# Side-chain replacements in a minibinder against a C_GCAxxG_C_C family protein

The target is a C_GCAxxG_C_C family protein from Rhodospirillales.

Target sequence: MSERIETAIEIFGPENCNCSQAVAVAFGEDVGMEKPMAMDVARGFGGGIGRFGLTCGAVTGALMILGLKVSKDEPDEKKAKAKAYEMAGEFRTKFEARHGTMECKSLVGIDLSTEEGKKLNDEKKITRTLCPDFVRTAAEILDDMV

Starting binder: NFSRELERMSAAELRELIRELYIAKRRIKIELLLSGDDDPEAQAAIARLQEMIDQAQRALRRQ

Here is the predicted structure of the unmutated complex.
């Protein structure tokens, strides 16, 4: 049981931290990204990229970590790009194999970009209740890859 | 029993089962959250699904 997986879940708990920040902070140290930088870089990816219900923040946070791992391991730019895309594909396949989609709107069942969806989420705590599973899955996949 | 069924499943079958269990759990959790009601049957179903996921994941790791 990886300490990084539990750290991602704990970080996601505070209301100020989105799932992209949680994953990026939990794994950032191992790829040379300090916690303040991870918080800053990942900030806009919550709610499926700024609440538009697109790619899940746990996925985008993981992809940031994978990009840094590739840069650390592979100095040749052409090989680094190819490796990053290969790892992104592996991550996608594993995440979708568990949850069926990477799309935030589909995963949480509401449209956070609308006033109704935002209000419903605030009242019912939908993302805070559902998204820990996605953060955990992303962290588990990363734990095997990083 | 469920544990015995898991032992007979291939890795591909276990991955599909785990996917189905996660989707089922998520669906019940969404319905529970939107209703706003205290629903002990739904909560018990969520807990049972989580236990089944844990068992299936352990079986997959042993492959």
């Amino acid at each position: 049981m990886s300490e990084r997986i539990e750290t991602a879940i704990e970080i996601f708990g505070p209301e100020n931290c989105n799932c992209s920040q949680a994953v990026a902070v939990a794994f950032g140290e191992d790829v040379g990204m300090e916690k303040p930088m991870a918080m800053d870089v990942a900030r806009g990816f919550g709610g499926g990229i700024g609440r538009f219900g697109l790619t899940c923040g746990a996925v985008t946070g993981a992809l940031m970590i994978l990009g840094l791992k590739v840069s650390k391991d592979e100095p040749d730019e052409k090989k680094a790009k190819a490796k990053a895309y290969e790892m992104a594909g592996e991550f996608r396949t594993k995440f979708e194999a568990r949850h069926g989609t990477m799309e935030c709107k589909s995963l949480v069942g509401i449209d956070l970009s609308t006033e109704e969806g935002k209000k419903l989420n605030d009242e019912k705590k939908i993302t805070r209740t559902l998204c820990p599973d996605f953060v955990r899955t992303a962290a588990e996949i990363l734990d095997d890859m990083v | 029993n469920f544990s015995r069924e898991l032992e007979r499943m291939s890795a591909a079958e276990l991955r599909e089962l785990i996917r189905e269990l996660y989707i089922a759990k998520r669906r019940i959790k969404i319905e529970l959250l939107l209703s706003g009601d205290d629903d002990p049957e739904a909560q018990a179903a969520i807990a049972r699904l989580q236990e089944m996921i844990d068992q299936a994941q352990r079986a997959l790791r042993r492959q």

All structures and binding effects described here are computed, and none has been tested by experiment.

## Binder helix 2 and its flanks

Step 1 makes R26T+L33I in helix 2 of the binder. R26 hydrogen-bonds to the backbone of target H99 and L107 and lies against L107 and F134, while L33 rests on target I126, T129 and L130. The variant is expected to be a far weaker binder. It cannot be placed reliably on the target, perhaps because threonine lacks arginine's reach and both new residues are β-branched, which helices disfavor.

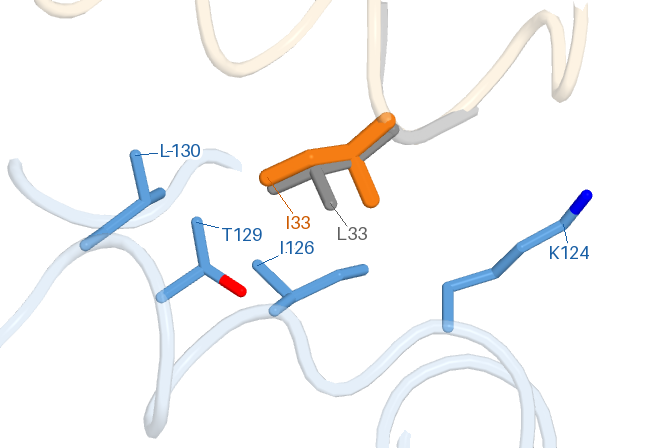
L33I beside target I126, T129 and L130, with the old side chain gray, the new one orange and target residues blue. Here and below, any dashes link polar atoms that lie close in one sampled model; the description keeps to bonds found in a majority of the models.

Step 2 tries R19K+Y22N+K29Q in the same helix. R19 touches target A97 and R98, and Y22 covers target R98, H99 and D133. K29 meets target L130, hydrogen-bonds to the T129 backbone and forms a salt bridge with D133. Little change in binding is expected, so the starting sequence remains the working design. K19 adds target G100, N22 bonds to the R98 backbone and Q29 keeps only L130, so gains and losses may cancel.

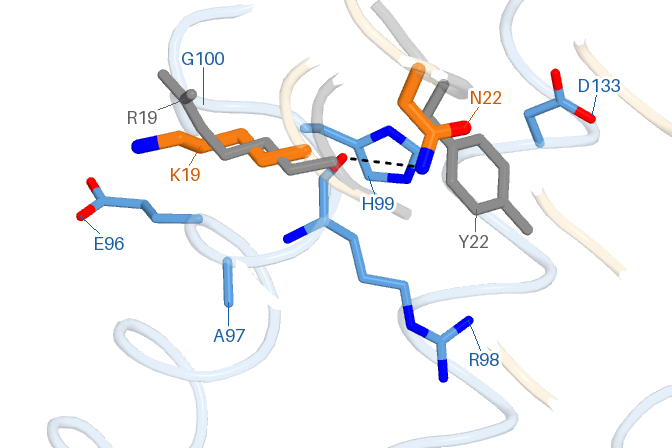
R19K and Y22N near target A97, R98, H99 and G100.

Step 3, G36Y, alters a loop glycine that grazes target K124. The prediction is a binder of similar strength, and the replacement is not kept. Although the binder's S35 gains a backbone hydrogen bond to K124, the tyrosine itself finds little to touch.

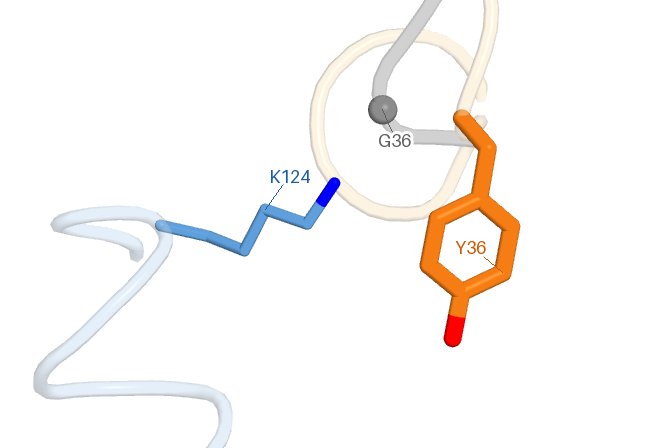
G36Y near target K124, with the old binder superimposed on the new pose.

Step 4 is S3E+Y22N+E41A. S3 in helix 1 and E41 in helix 3 make no lasting target contact, whereas Y22 spans target R98, H99 and D133. A weaker binder is expected. N22 engages only R98, and the binder's K29 loses its bond to target T129. Removing the broad aromatic ring is a plausible cause, though not an isolated one.

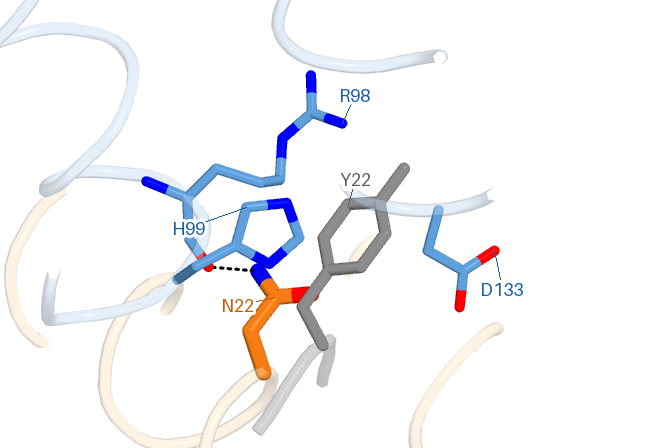
Y22N facing target R98, H99 and D133.

Step 5 combines K25Y+K29S+L34E. Both lysines pair with target D133, K29 also reaches T129 and L130, and L34 lies against target L120. This variant is expected to be a much weaker binder, and it has no dependable bound structure. Losing both positive partners of D133 while adding a negative charge near L120 may be responsible.

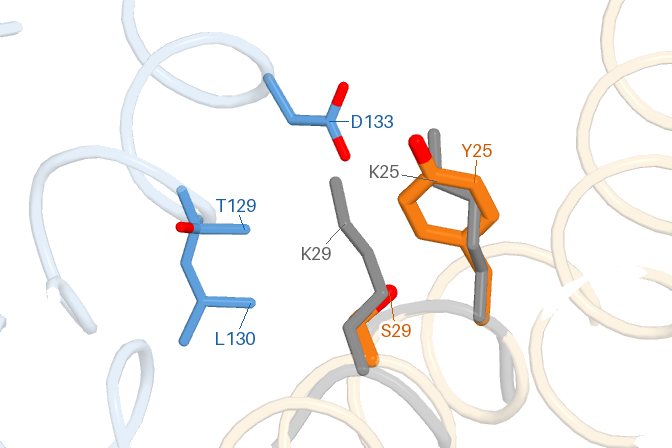
K29S and K25Y near target T129, L130 and D133, with the variant superimposed on the earlier design's pose.

## Around target L107 and R98

Step 6 makes R26K+L34H, changing the arginine that bridges the target H99 and L107 backbones and the leucine beside target L120. The pair is expected to give a far weaker binder. K26 keeps only the L107 bond, and H34 merely brushes target K124. New contacts from binder K29, Q50 and Q57 to target T129, R136 and E140, respectively, evidently fail to compensate.

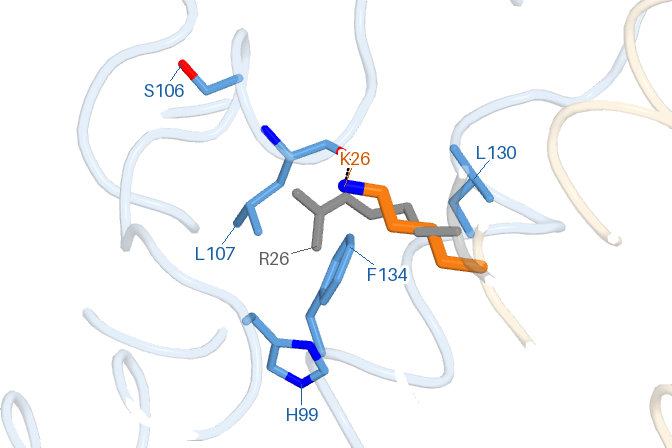
R26K among target H99, L107 and F134.

Step 7 changes that same bridging arginine alone, with R26N. The expected result is a much weaker binder. Asparagine still bonds to the target L107 backbone but loses the H99 bond and the nonpolar contacts with L107 and F134. Arginine's length and flat guanidinium group, which can donate several hydrogen bonds, probably provide a fit that asparagine, lysine and threonine cannot.

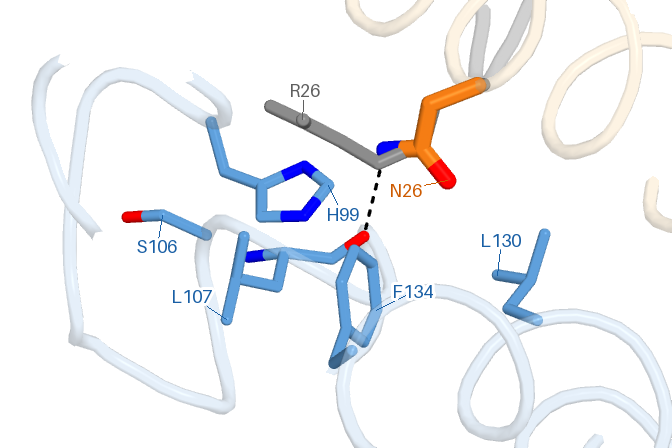
R26N among target H99, L107 and F134.

Step 8 is R19K+Y22N+Q57M. R19 and Y22 flank target R98, and Q57 in helix 3 lightly touches target R98 and E140. Predicted binding is about level, leaving the working design unchanged. K19 adds target G100, M57 leans on R98, and N22 meets H99 and bonds to the R98 backbone. These gains may offset the lost contacts of binder position 22 with target D133 and of K29 with target T129.

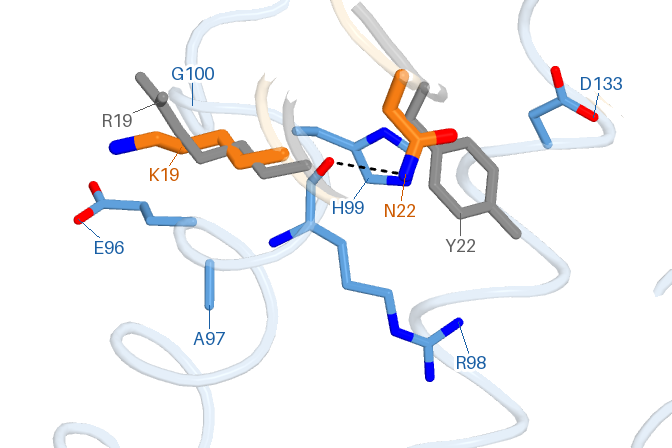
R19K and Y22N around target A97, R98, H99 and G100.

## The ends of the helix 2 interface

Step 9 introduces K29Q+L34K, where K29 engages target T129, L130 and D133 and L34 touches target L120. The variant is expected to be a stronger binder and becomes the working design. K34 hydrogen-bonds to the target G109 backbone, Q29 retains only L130, and the binder's L33 leaves L130. Lysine's reach to a backbone carbonyl may explain the gain, although the two replacements are not separated here.

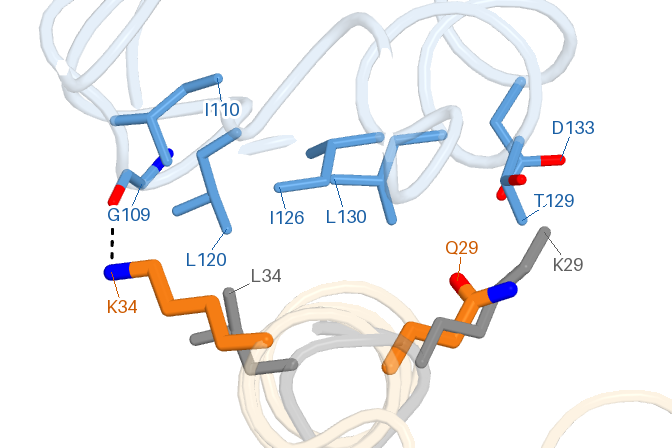
L34K and K29Q near target G109, L120, L130 and D133.

Step 10 applies R19K+K25R+K34L. R19 contacts target A97 and R98, K25 pairs with target D133, and K34 bonds to target G109. The combination is expected to be a weaker binder. R25 preserves the salt bridge, but K19 loses R98 and the binder's Y22 loses D133. L34 returns to target L120 and L33 regains L130, yet leucine's side chain cannot bond to G109, a likely part of the cost.

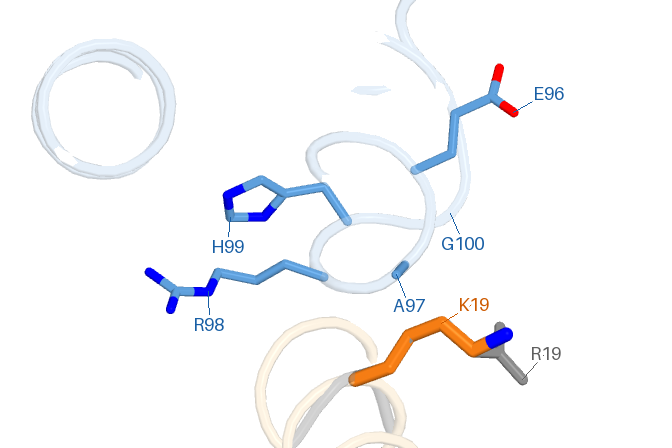
R19K beside target A97 and R98.

Step 11 makes R19K alone, at the contact with target A97 and R98. A stronger binder is expected, and K19 joins the working design. Lysine keeps both partners, while the binder's K34 adds a contact with target L120. The local contacts do not explain the gain, but the result suggests that K25R, K34L or both caused the loss in step 10.

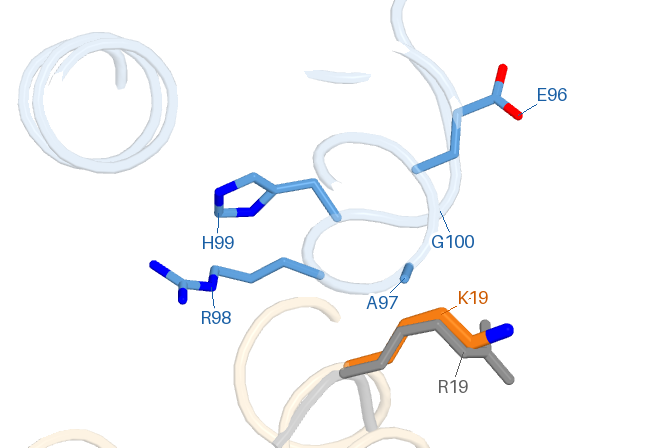
R19K next to target A97, R98 and G100.

Step 12, Q63H, changes the binder's last residue, which has no persistent target contact. The variant is expected to bind about as well and is not adopted. Histidine likewise stays clear of the target.

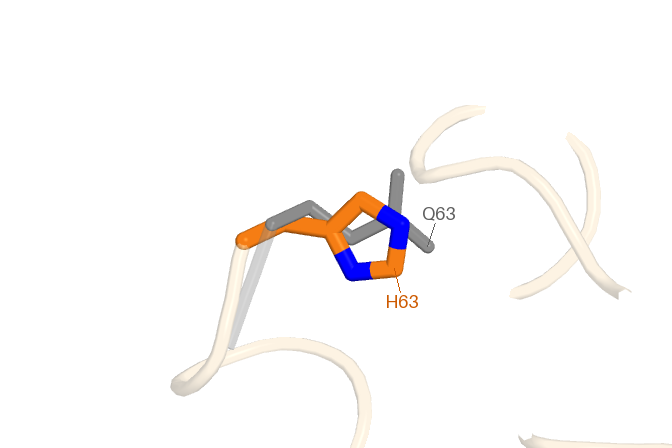
Q63H, with no target residue near enough to show.

Step 13 makes L33I alone, where leucine now rests on target I126 and T129. The isomer is expected to be a weaker binder. I33 keeps both partners and adds target K124, so the cost may lie in side-chain shape or in β-branching within the helix.

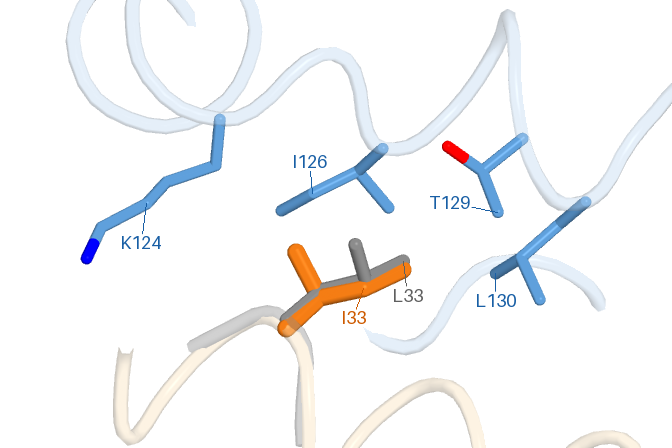
L33I against target K124, I126 and T129.

## The face along target R98 and L130

Step 14 pairs Y22N+R27K. Y22 covers target R98, H99 and D133, while its helix 2 neighbor R27 has no stable target partner. These replacements are expected to make a weaker binder. N22 offers only a bond to the R98 backbone, K27 stays unengaged, and the binder's L33 regains target L130. The missing ring is the likelier cause, and the level results in steps 2 and 8 may reflect compensation by R19K.

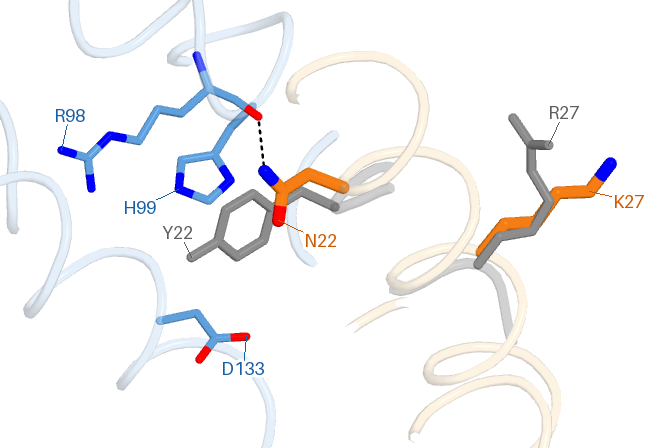
Y22N and R27K, with target R98, H99 and D133.

Step 15, Q29S, shortens the residue lying against target L130. No appreciable change in binding is expected, and Q29 stays. Serine only skims L130, but the binder's L33 picks up that contact, which may make up the difference.

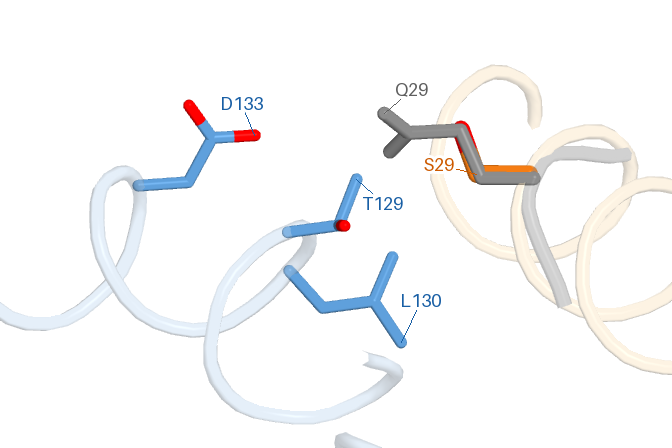
Q29S near target T129, L130 and D133.

Step 16 makes E20R+Y22N+Q63H. Of the old residues, only Y22 holds steadily to the target, at R98, H99 and D133. The expectation is a weaker binder. R20 and H63 remain unengaged, L33 regains target L130, and N22 is confined to target R98, again suggesting that a backbone bond is a poor trade for the ring.

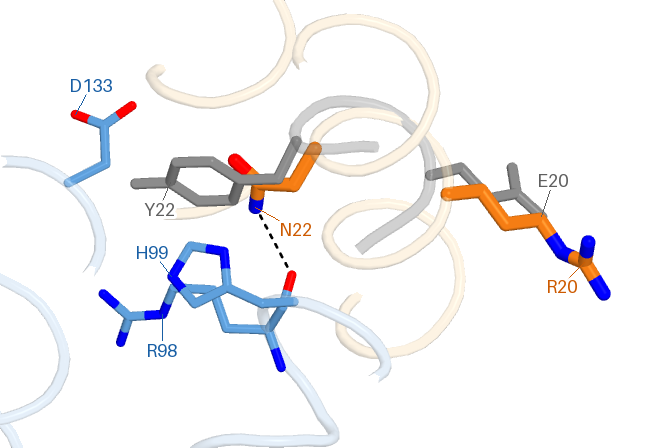
Y22N and E20R, with target R98, H99 and D133.

Step 17 combines R15E+E16R+Q57M. Near the start of helix 2, R15 grazes target A97 and E16 has no regular partner, while Q57 just reaches target R98. This set is expected to yield a stronger binder and is carried forward. E15 forms a salt bridge with R98, binder M57 and I18 settle against R98, and R16 makes no steady contact. An opposite charge and nonpolar neighbors plausibly suit that arginine, although no single replacement can take the credit.

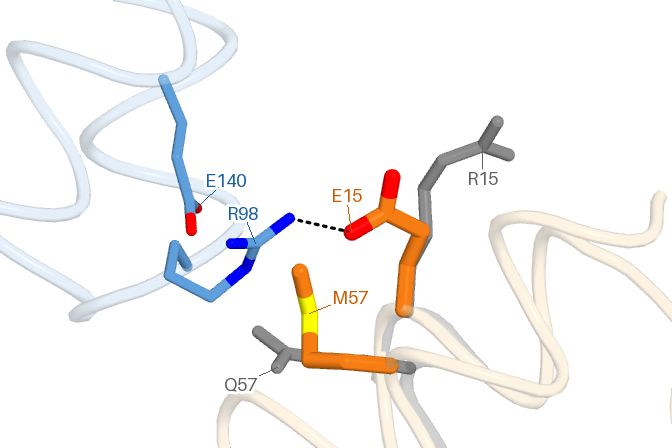
R15E and Q57M near target R98 and E140.

Step 18 makes Y22M+L33V, where Y22 covers target R98, H99 and D133 and L33 meets target I126 and T129. The variant is expected to be a far weaker binder. V33 keeps its partners, but M22 loses D133 and the salt bridge from binder E15 to target R98 breaks. Binder R26 gains a backbone bond to target L107 and contact with F134, and I30 reaches target G109. Even so, the loss of the ring and another β-branched residue at 33 may together worsen the fit.

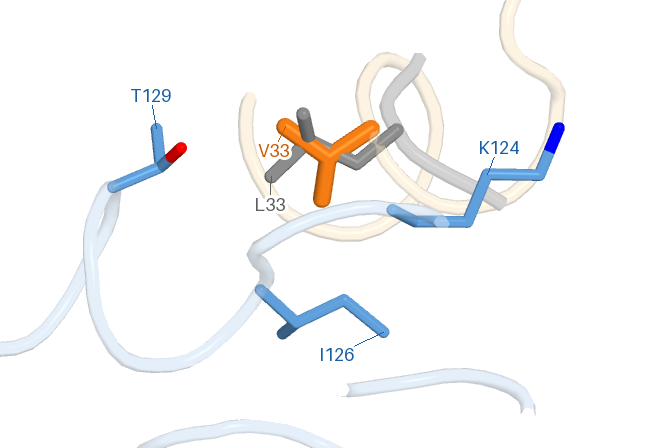
L33V beside target K124, I126 and T129.

## The interface as a whole

The best design comes from step 17 and carries R15E+E16R+R19K+K29Q+L34K+Q57M. It is expected to be a far stronger binder than the starting sequence, and its interface is modeled with confidence.

Final binder: NFSRELERMSAAELERLIKELYIAKRRIQIELLKSGDDDPEAQAAIARLQEMIDQAMRALRRQ

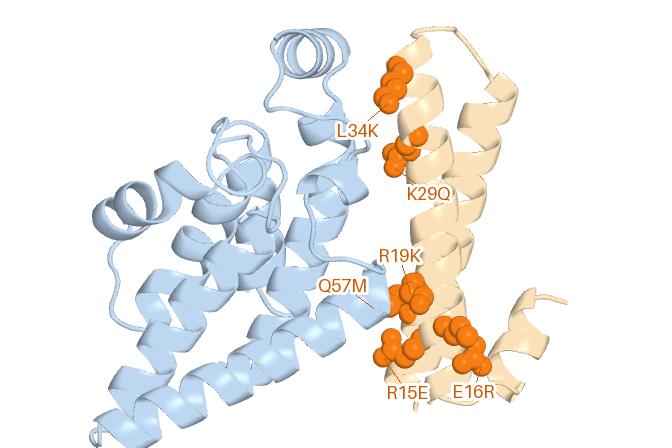
The final complex, with the target pale blue, the binder pale orange and side chains that differ from the start as orange spheres.

The predictions favor a helix anchored by R26, which in the final model bonds to the target H99 backbone and lies against L107. Around target R98, they favor aromatic Y22 and lysine at 19, together with acidic E15 and nonpolar I18 and M57. Farther along, K25 pairs with target D133, I30 covers target V108 and L130, and L33 fits against target I126 and T129. Lysine at 34 suits the target G109 backbone and L120, while position 29 tolerates a neutral polar residue, either glutamine or serine.

The predictions argue against shortening R26, removing the Y22 ring, placing β-branched residues at 33, or combining the loss of both lysines near target D133 with an acid at 34. The replacements tried at binder positions 36 and 63 offer no expected gain.